# Substitutions in a nanobody against trehalose-6-phosphate hydrolase

Target, trehalose-6-phosphate hydrolase from Gammaproteobacteria: MSPSVFYTYQKLIALRKQEAVLTWGDYQDLLPNSPVLWCYRREWKGQTLLVIANLSRETQPWQPGKMLGNWQLVMHNYEEASPQPCAMTLRPFEAVWWLQK

Starting nanobody, numbered sequentially along the chain: QVQLQESGGGLVQAGGSLRLSCTTSGFTSSIAIISWFRQAPGEEREFVGAIRLISDNTYYADSVKGRFTISRDNAKNTFYLQMNSLKTEDTAVYYCAAVSFRARTLSDLIYWGQGTQVTVSS

Structure prediction before any mutation:
């Protein structure tokens, strides 16, 4: 199996897992008291989706604590985004999705 | 998948009150946050307030605290912005926005209405 075929197959598997957790995953708001940040997780059959979004037009700090496991960056609206969910500064309306298996 | 329509804008004298409505339709069970923003000509869009739907916690910009109140009517899928003690600087196009926890693309994360004009005259 060539590397390009293997990469394509991995992407298709990741997309299917992301869709399943978005369809049936449990929803939990991780920052329910923040006026400017929205952080949530969804979980389905051992797969976790984590999303952080800055809902303001100002730069906002995010301090998520220790995020164990191997996270895959799957979607982001700025060209440069952190590959792992860690302490960071979010630009105006920045949104980042990570997936953990 | 989520559509929003604002209504209730208009002309009002300073010191008066106005209630805006934001009616949501489509896949509304995915909405986690309803926010209100406003934009005056030549200005950037400004946060006004928001409600988190699971907690019903509300948040307001300092410029409107004590004057504006967000509420909801679940039976009608409608959210309200009650604006009291209006000032000329509240003149703007007001938008509601819905933030979805089921977004699969960046374009699915935040849905915007078309806006409703509020004009406060002295």
């Amino acid at each position: 199996m060539s590397p390009s075929v293997f990469y394509t197959y991995q992407k298709l598997i990741a997309l299917r897992k992301q869709e399943a957790v978005l369809t049936w995953g449990d929803y939990q708001d991780l920052l329910p008291n923040s006026p400017v940040l929205w952080c949530y997780r969804r979980e389905w059959k051992g797969q976790t989706l984590l999303v952080i979004a800055n809902l303001s037009r100002e730069t906002q700090p995010w301090q998520p604590g220790k995020m164990l496991g191997n996270w895959q960056l799957v979607m982001h609206n700025y060209e440069e985004a952190s590959p792992q969910p860690c302490a960071m500064t979010l630009r105006p309306f920045e949104a980042v999705w990570w997936l953990q298996k | 998948q989520v559509q929003l329509q604002e209504s209730g804008g208009g002309l009002v004298q300073a010191g008066g009150s106005l209630r805006l409505s934001c009616t949501t339709s489509g896949f509304t069970s995915s909405i986690a946050i309803i926010s209100w923003f406003r934009q005056a000509p030549g200005e950037e869009r400004e946060f006004v307030g928001a409600i988190r739907l699971i907690s019903d916690n509300t948040y307001y910009a300092d410029s409107v605290k004590g004057r504006f109140t967000i509420s909801r009517d679940n039976a009608k899928n409608t959210f309200y912005l009650q604006m009291n003690s209006l000032k000329t600087e509240d003149t703007a196009v007001y938008y509601c926005a819905a933030v979805s926890f089921r977004a699969r693309t960046l374009s699915d994360l935040i849905y915007w209405g078309q806006g409703t004009q509020v004009t406060v005259s002295s």

Nothing here was measured; all structures and outcomes are computed predictions.

## 1. R52K

Binder R52, in CDR2, formed a salt bridge with target D29, lay against P32 and hydrogen-bonded to the backbone of L31, S34 and L37. For R52K, the model expected binding to fall. No reliable pose emerged, leaving the cause uncertain, although lysine keeps the charge while offering less scope for hydrogen bonding.

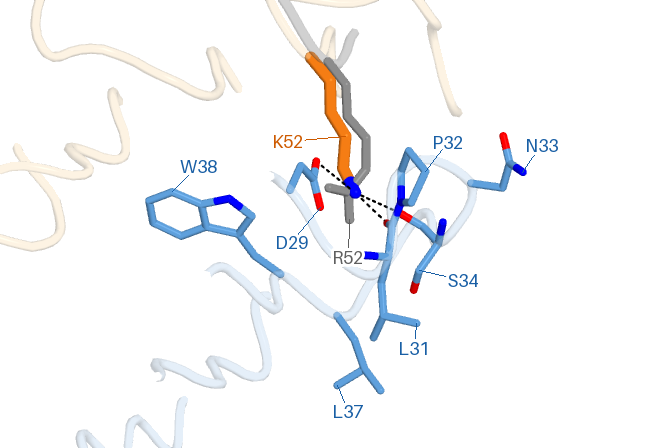
R52K near target D29, L31, S34 and L37, with the old side chain gray, the new one orange and target residues blue. Each close-up shows one of several predicted models, with close polar atoms joined by dashes; only those that persist from model to model count as bonds in the text.

## 2. R104S

The binder was altered by R104S in CDR3, where arginine had rested against target helix residues E19 and L22 and hydrogen-bonded to T23. Its predicted grip loosened. The model could not place this design confidently; serine may be too short to reach the helix.

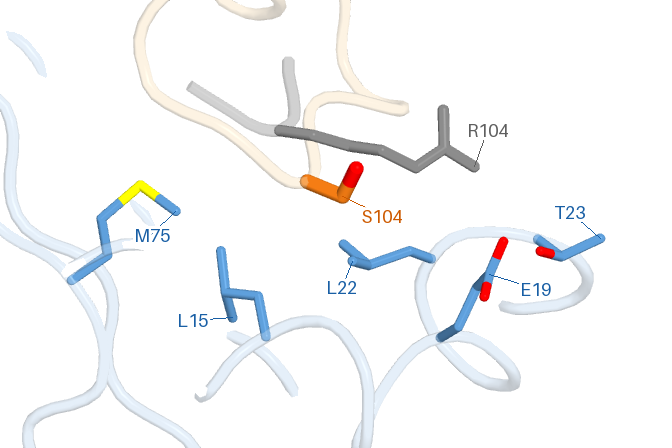
R104S beside target E19, L22 and T23.

## 3. F101P

F101P replaced a CDR3 residue that sat among target Y27, W38, Y40 and R42, its backbone hydrogen-bonded to Y40. The predicted consequence was weakened binding. The pose was uncertain, but proline lacks both an aromatic ring and a backbone NH, and either loss could matter.

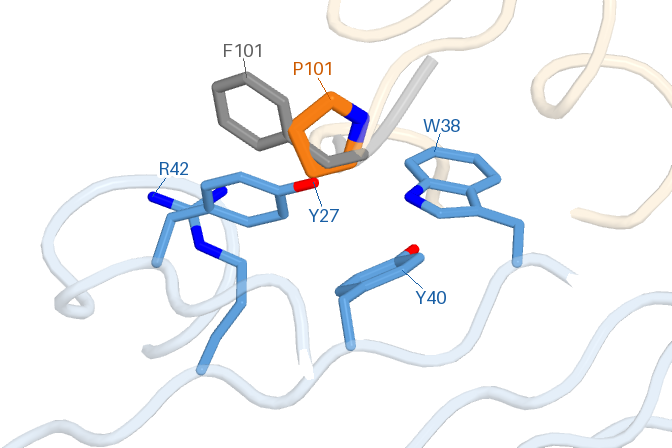
F101P among target Y27, W38, Y40 and R42.

## 4. V99L

Binder V99, in CDR3, touched target W38 and L55. Computationally, the binder carrying V99L compared favorably with the starting sequence, and it became the working design. Leucine kept the same partners and probably filled the hydrophobic space more fully. Elsewhere, binder A32 reached target Y27, and binder N57 hydrogen-bonded to the backbone of target P32.

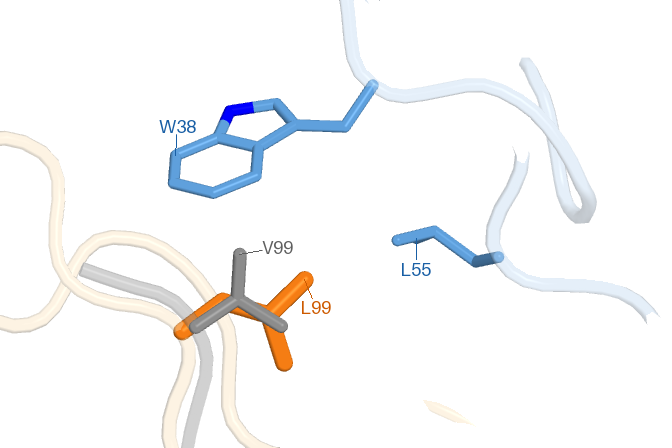
V99L against target W38 and L55.

## 5. L109F

L109F was tried in CDR3, where leucine contacted target W38 and W97. Binding rose, according to the model, and the substitution was carried forward with V99L. Phenylalanine retained those partners and added target Y40, V51, A53 and A95, suggesting that a broad ring covers this nonpolar strand surface better. Binder E46 also gained a salt bridge to target R57, while binder N57 and Y59 lost hydrogen bonds to the target's P32–N33 segment.

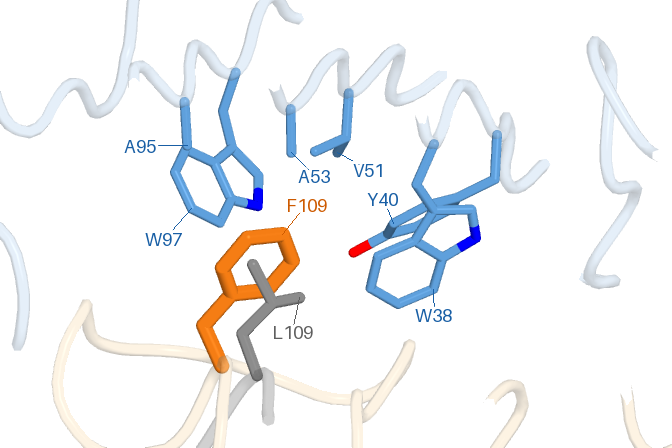
L109F with target W38, Y40, V51, A53, A95 and W97.

## 6. R102H

Binder R102, in CDR3, hydrogen-bonded to the backbone of target T23 but lay near the similarly charged target R42. With R102H, the model expected binding to hold, and the working design stayed unchanged. Histidine bonded to the backbone of target L22 and leaned on R42. Reduced repulsion may have offset the lost contacts.

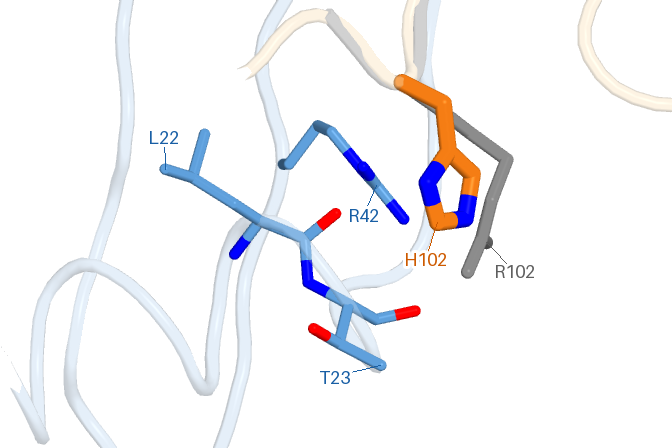
R102H near target L22, T23 and R42.

## 7. I33L

I33L altered a CDR1 residue resting on target W38. The predicted grip stayed as it was, and isoleucine was retained. Leucine met the same tryptophan, so the branching of this hydrophobic side chain seemed unimportant.

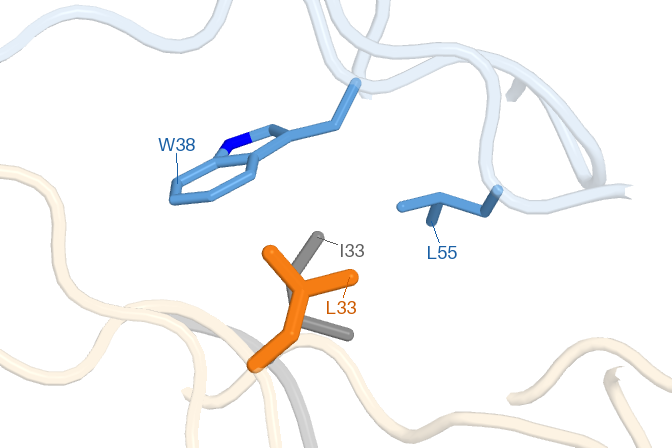
I33L beside target W38 and L55.

## 8. N57V

N57V replaced a CDR2 asparagine that by now only grazed target N33. The computed consequence was preserved binding, and the substitution was not adopted. Valine brushed target P32 and N33, apparently exchanging one marginal contact for another.

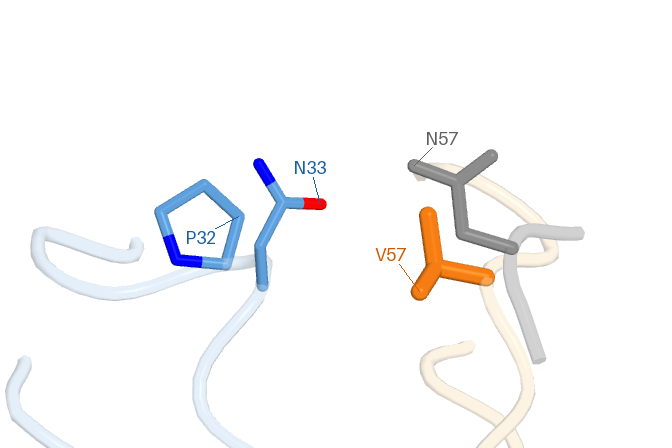
N57V next to target P32 and N33.

## 9. F101L

F101L removed the binder ring lying among target Y27, W38, Y40 and R42. Computationally, this design bound less well than the working design. Leucine still met the aromatic residues and made a backbone hydrogen bond to R42, but no longer packed against it. Binder A32 and R102 also lost contacts. The site probably prefers a flat ring to a merely hydrophobic group.

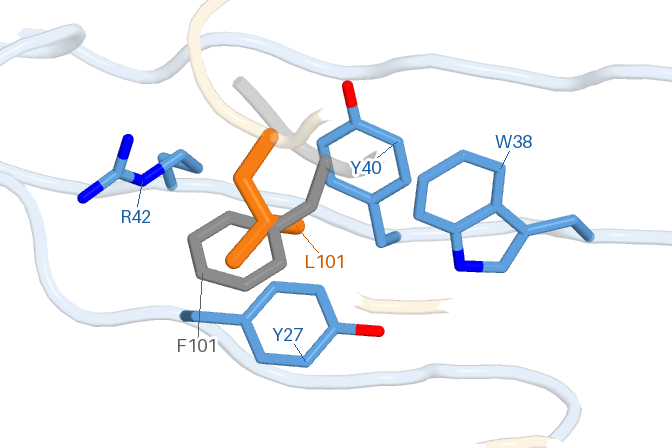
F101L among target Y27, W38, Y40 and R42.

## 10. R52Y

R52Y was tried at the binder arginine that engaged target D29 and the backbone of L31, P32, S34 and L37. Modelled binding dropped sharply. No dependable pose resulted, but a rigid, neutral ring would be unlikely to reproduce that polar network.

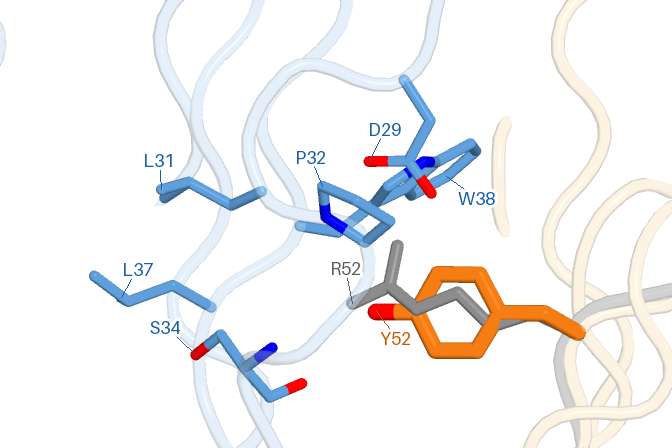
R52Y laid onto the earlier design's pose, near target D29, L31, P32, S34 and L37.

## 11. R102W

R102W replaced the binder arginine that bonded to the backbone of target T23, close to R42. The model expected binding to fall steeply. Tryptophan lay against T23 without the hydrogen bond. Since histidine had been tolerated, bulk was a plausible cause, though the contacts did not explain so large a loss.

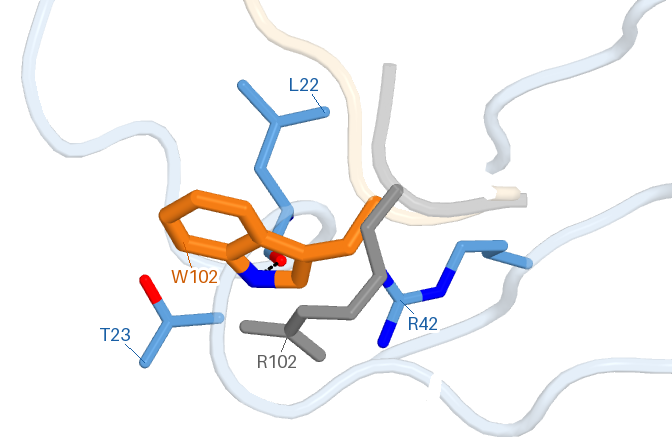
R102W near target L22, T23 and R42.

## 12. L99W

The binder was altered by L99W, where leucine touched target W38 and L55. Its predicted grip tightened, and W99 joined F109 in the working design. The partners were unchanged, so the larger side chain presumably covered them more completely. Binder N57 regained its hydrogen bond to target N33, while binder E46 lost its salt bridge.

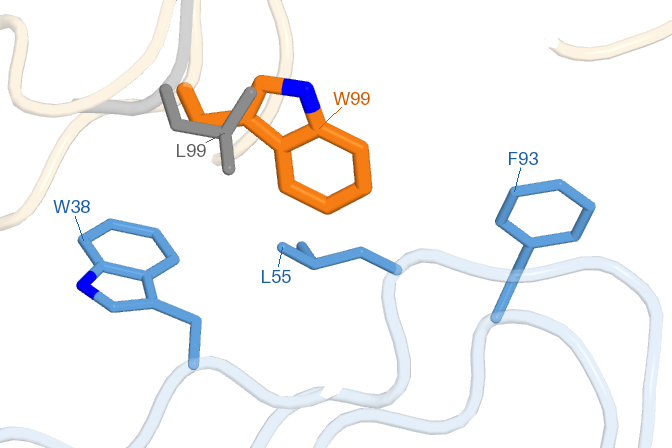
L99W with target W38, L55 and F93.

## 13. R102G

R102G removed the binder side chain near target R42, at the position bonded to the backbone of T23. The predicted result was preserved binding, and the working design kept its arginine. Glycine hardly contacted even R42. Arginine therefore seemed to contribute little overall, perhaps because repulsion cancelled the benefit of its hydrogen bond.

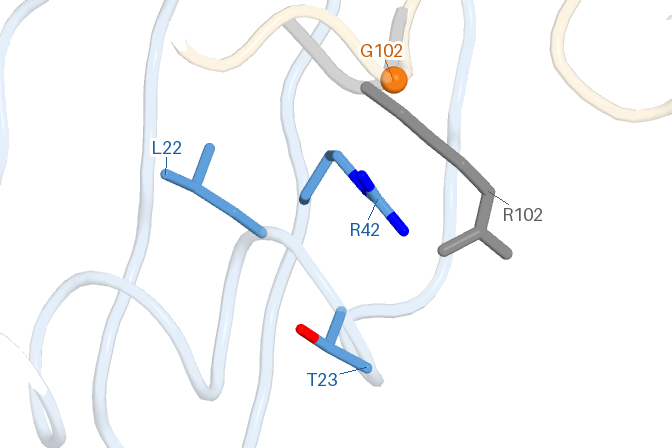
R102G beside target L22, T23 and R42.

## 14. R52H

Binder R52 still held target D29 and the neighboring loop backbone. In the computation, the design carrying R52H compared unfavorably with the working design. Histidine hydrogen-bonded to D29, but the salt bridge and backbone bonds disappeared. It was probably too short, and too seldom charged, to stand in for arginine.

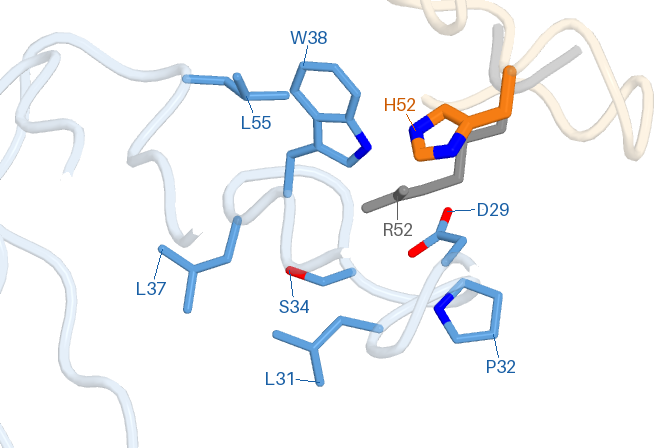
R52H with target D29, L31, P32, S34 and L37.

## 15. R52K

R52K was tried again at the binder's link to target D29 and the loop backbone, now alongside W99 and F109. Binding held steady, per the model, and arginine stayed. Lysine preserved the salt bridge, the packing against target P32 and the backbone bonds to L31 and S34. The same substitution had hurt the starting design, so better packing in CDR3 may have made a reduced polar network affordable.

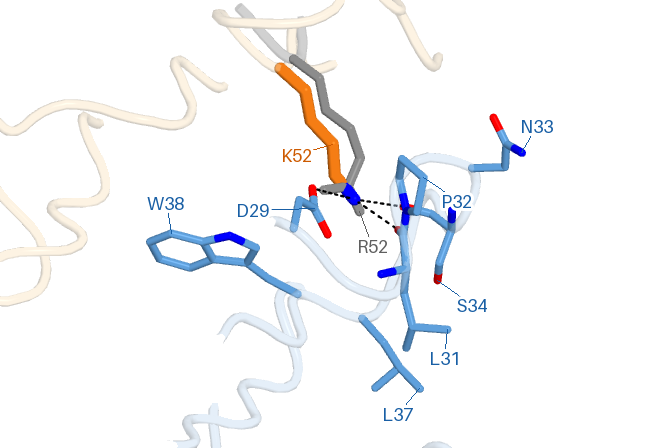
R52K with target D29, L31, P32, S34 and L37.

## 16. T105N

Binder T105, in CDR3, touched target L12. For T105N, the model expected little change in binding, and threonine was kept. Asparagine only skimmed target A14 and M75, suggesting that the L12 contact was dispensable.

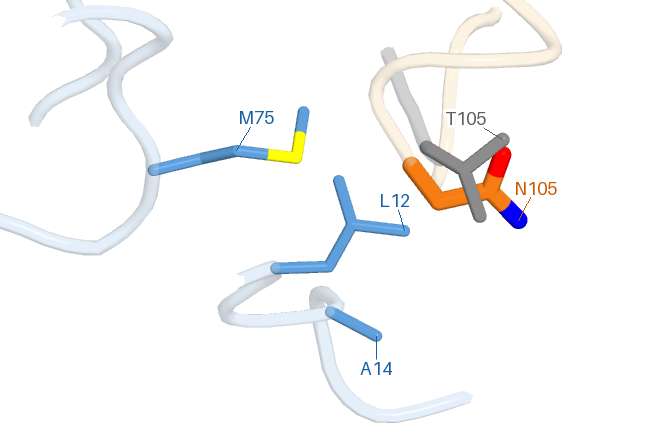
T105N near target L12, A14 and M75.

## 17. R52L

R52L altered the binder residue paired with target D29 and the adjoining backbone. The predicted grip loosened greatly. The model found no trustworthy pose; leucine's side chain offers neither charge nor hydrogen bonds, and would likely leave those target groups unsatisfied.

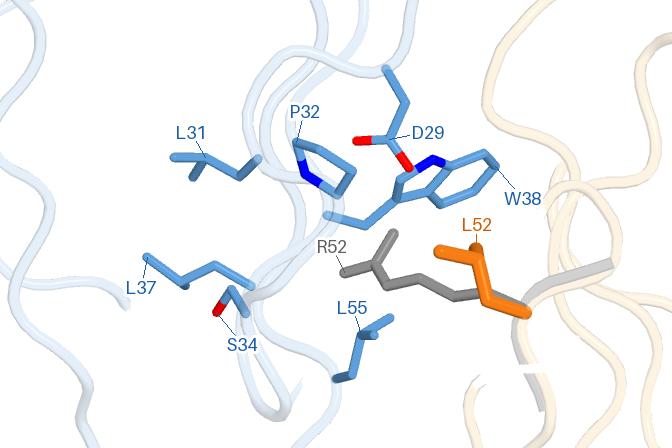
R52L laid onto the earlier design's pose, near target D29, L31, P32, S34 and L37.

## 18. N57I

N57I replaced the binder asparagine hydrogen-bonded to target N33. The modelled consequence was roughly unchanged binding, and the substitution was not carried forward. Isoleucine made only glancing contact with target P32 and N33, while binder R104 gained a backbone bond to target L15, and binder F101 and T105 lost contacts. The N33 bond appeared inessential.

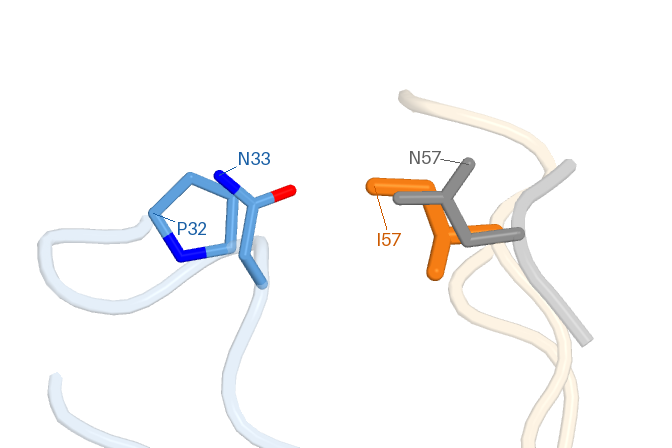
N57I next to target P32 and N33.

## What this target wants from a binder

The best design carried V99W, reached by way of leucine, and L109F. It was predicted to bind far better than the start, with a confidently modelled interface.

Final sequence: QVQLQESGGGLVQAGGSLRLSCTTSGFTSSIAIISWFRQAPGEEREFVGAIRLISDNTYYADSVKGRFTISRDNAKNTFYLQMNSLKTEDTAVYYCAAWSFRARTLSDFIYWGQGTQVTVSS

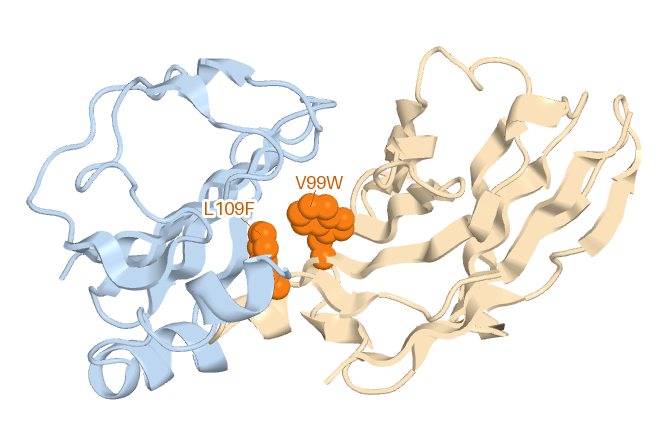
The final complex, with the target pale blue, the binder pale orange and the V99W and L109F side chains as orange spheres.

The predictions favor aromatic side chains on the hydrophobic surface around target W38: tryptophan at binder position 99 and phenylalanine at 101 and 109. They also favor a long, positive hydrogen-bond donor at binder position 52, facing target D29 and the nearby backbone. Arginine is the safer choice there, since lysine matched it only in the improved design. Binder R104 is worth keeping against the target helix, although only serine was compared with it.

Binder positions 33, 57 and 105 tolerated the substitutions tried without predicted gain, and 102 accepted histidine or glycine. The predictions argue against tryptophan at 102, proline or leucine at 101, and histidine or, especially, tyrosine or leucine at 52.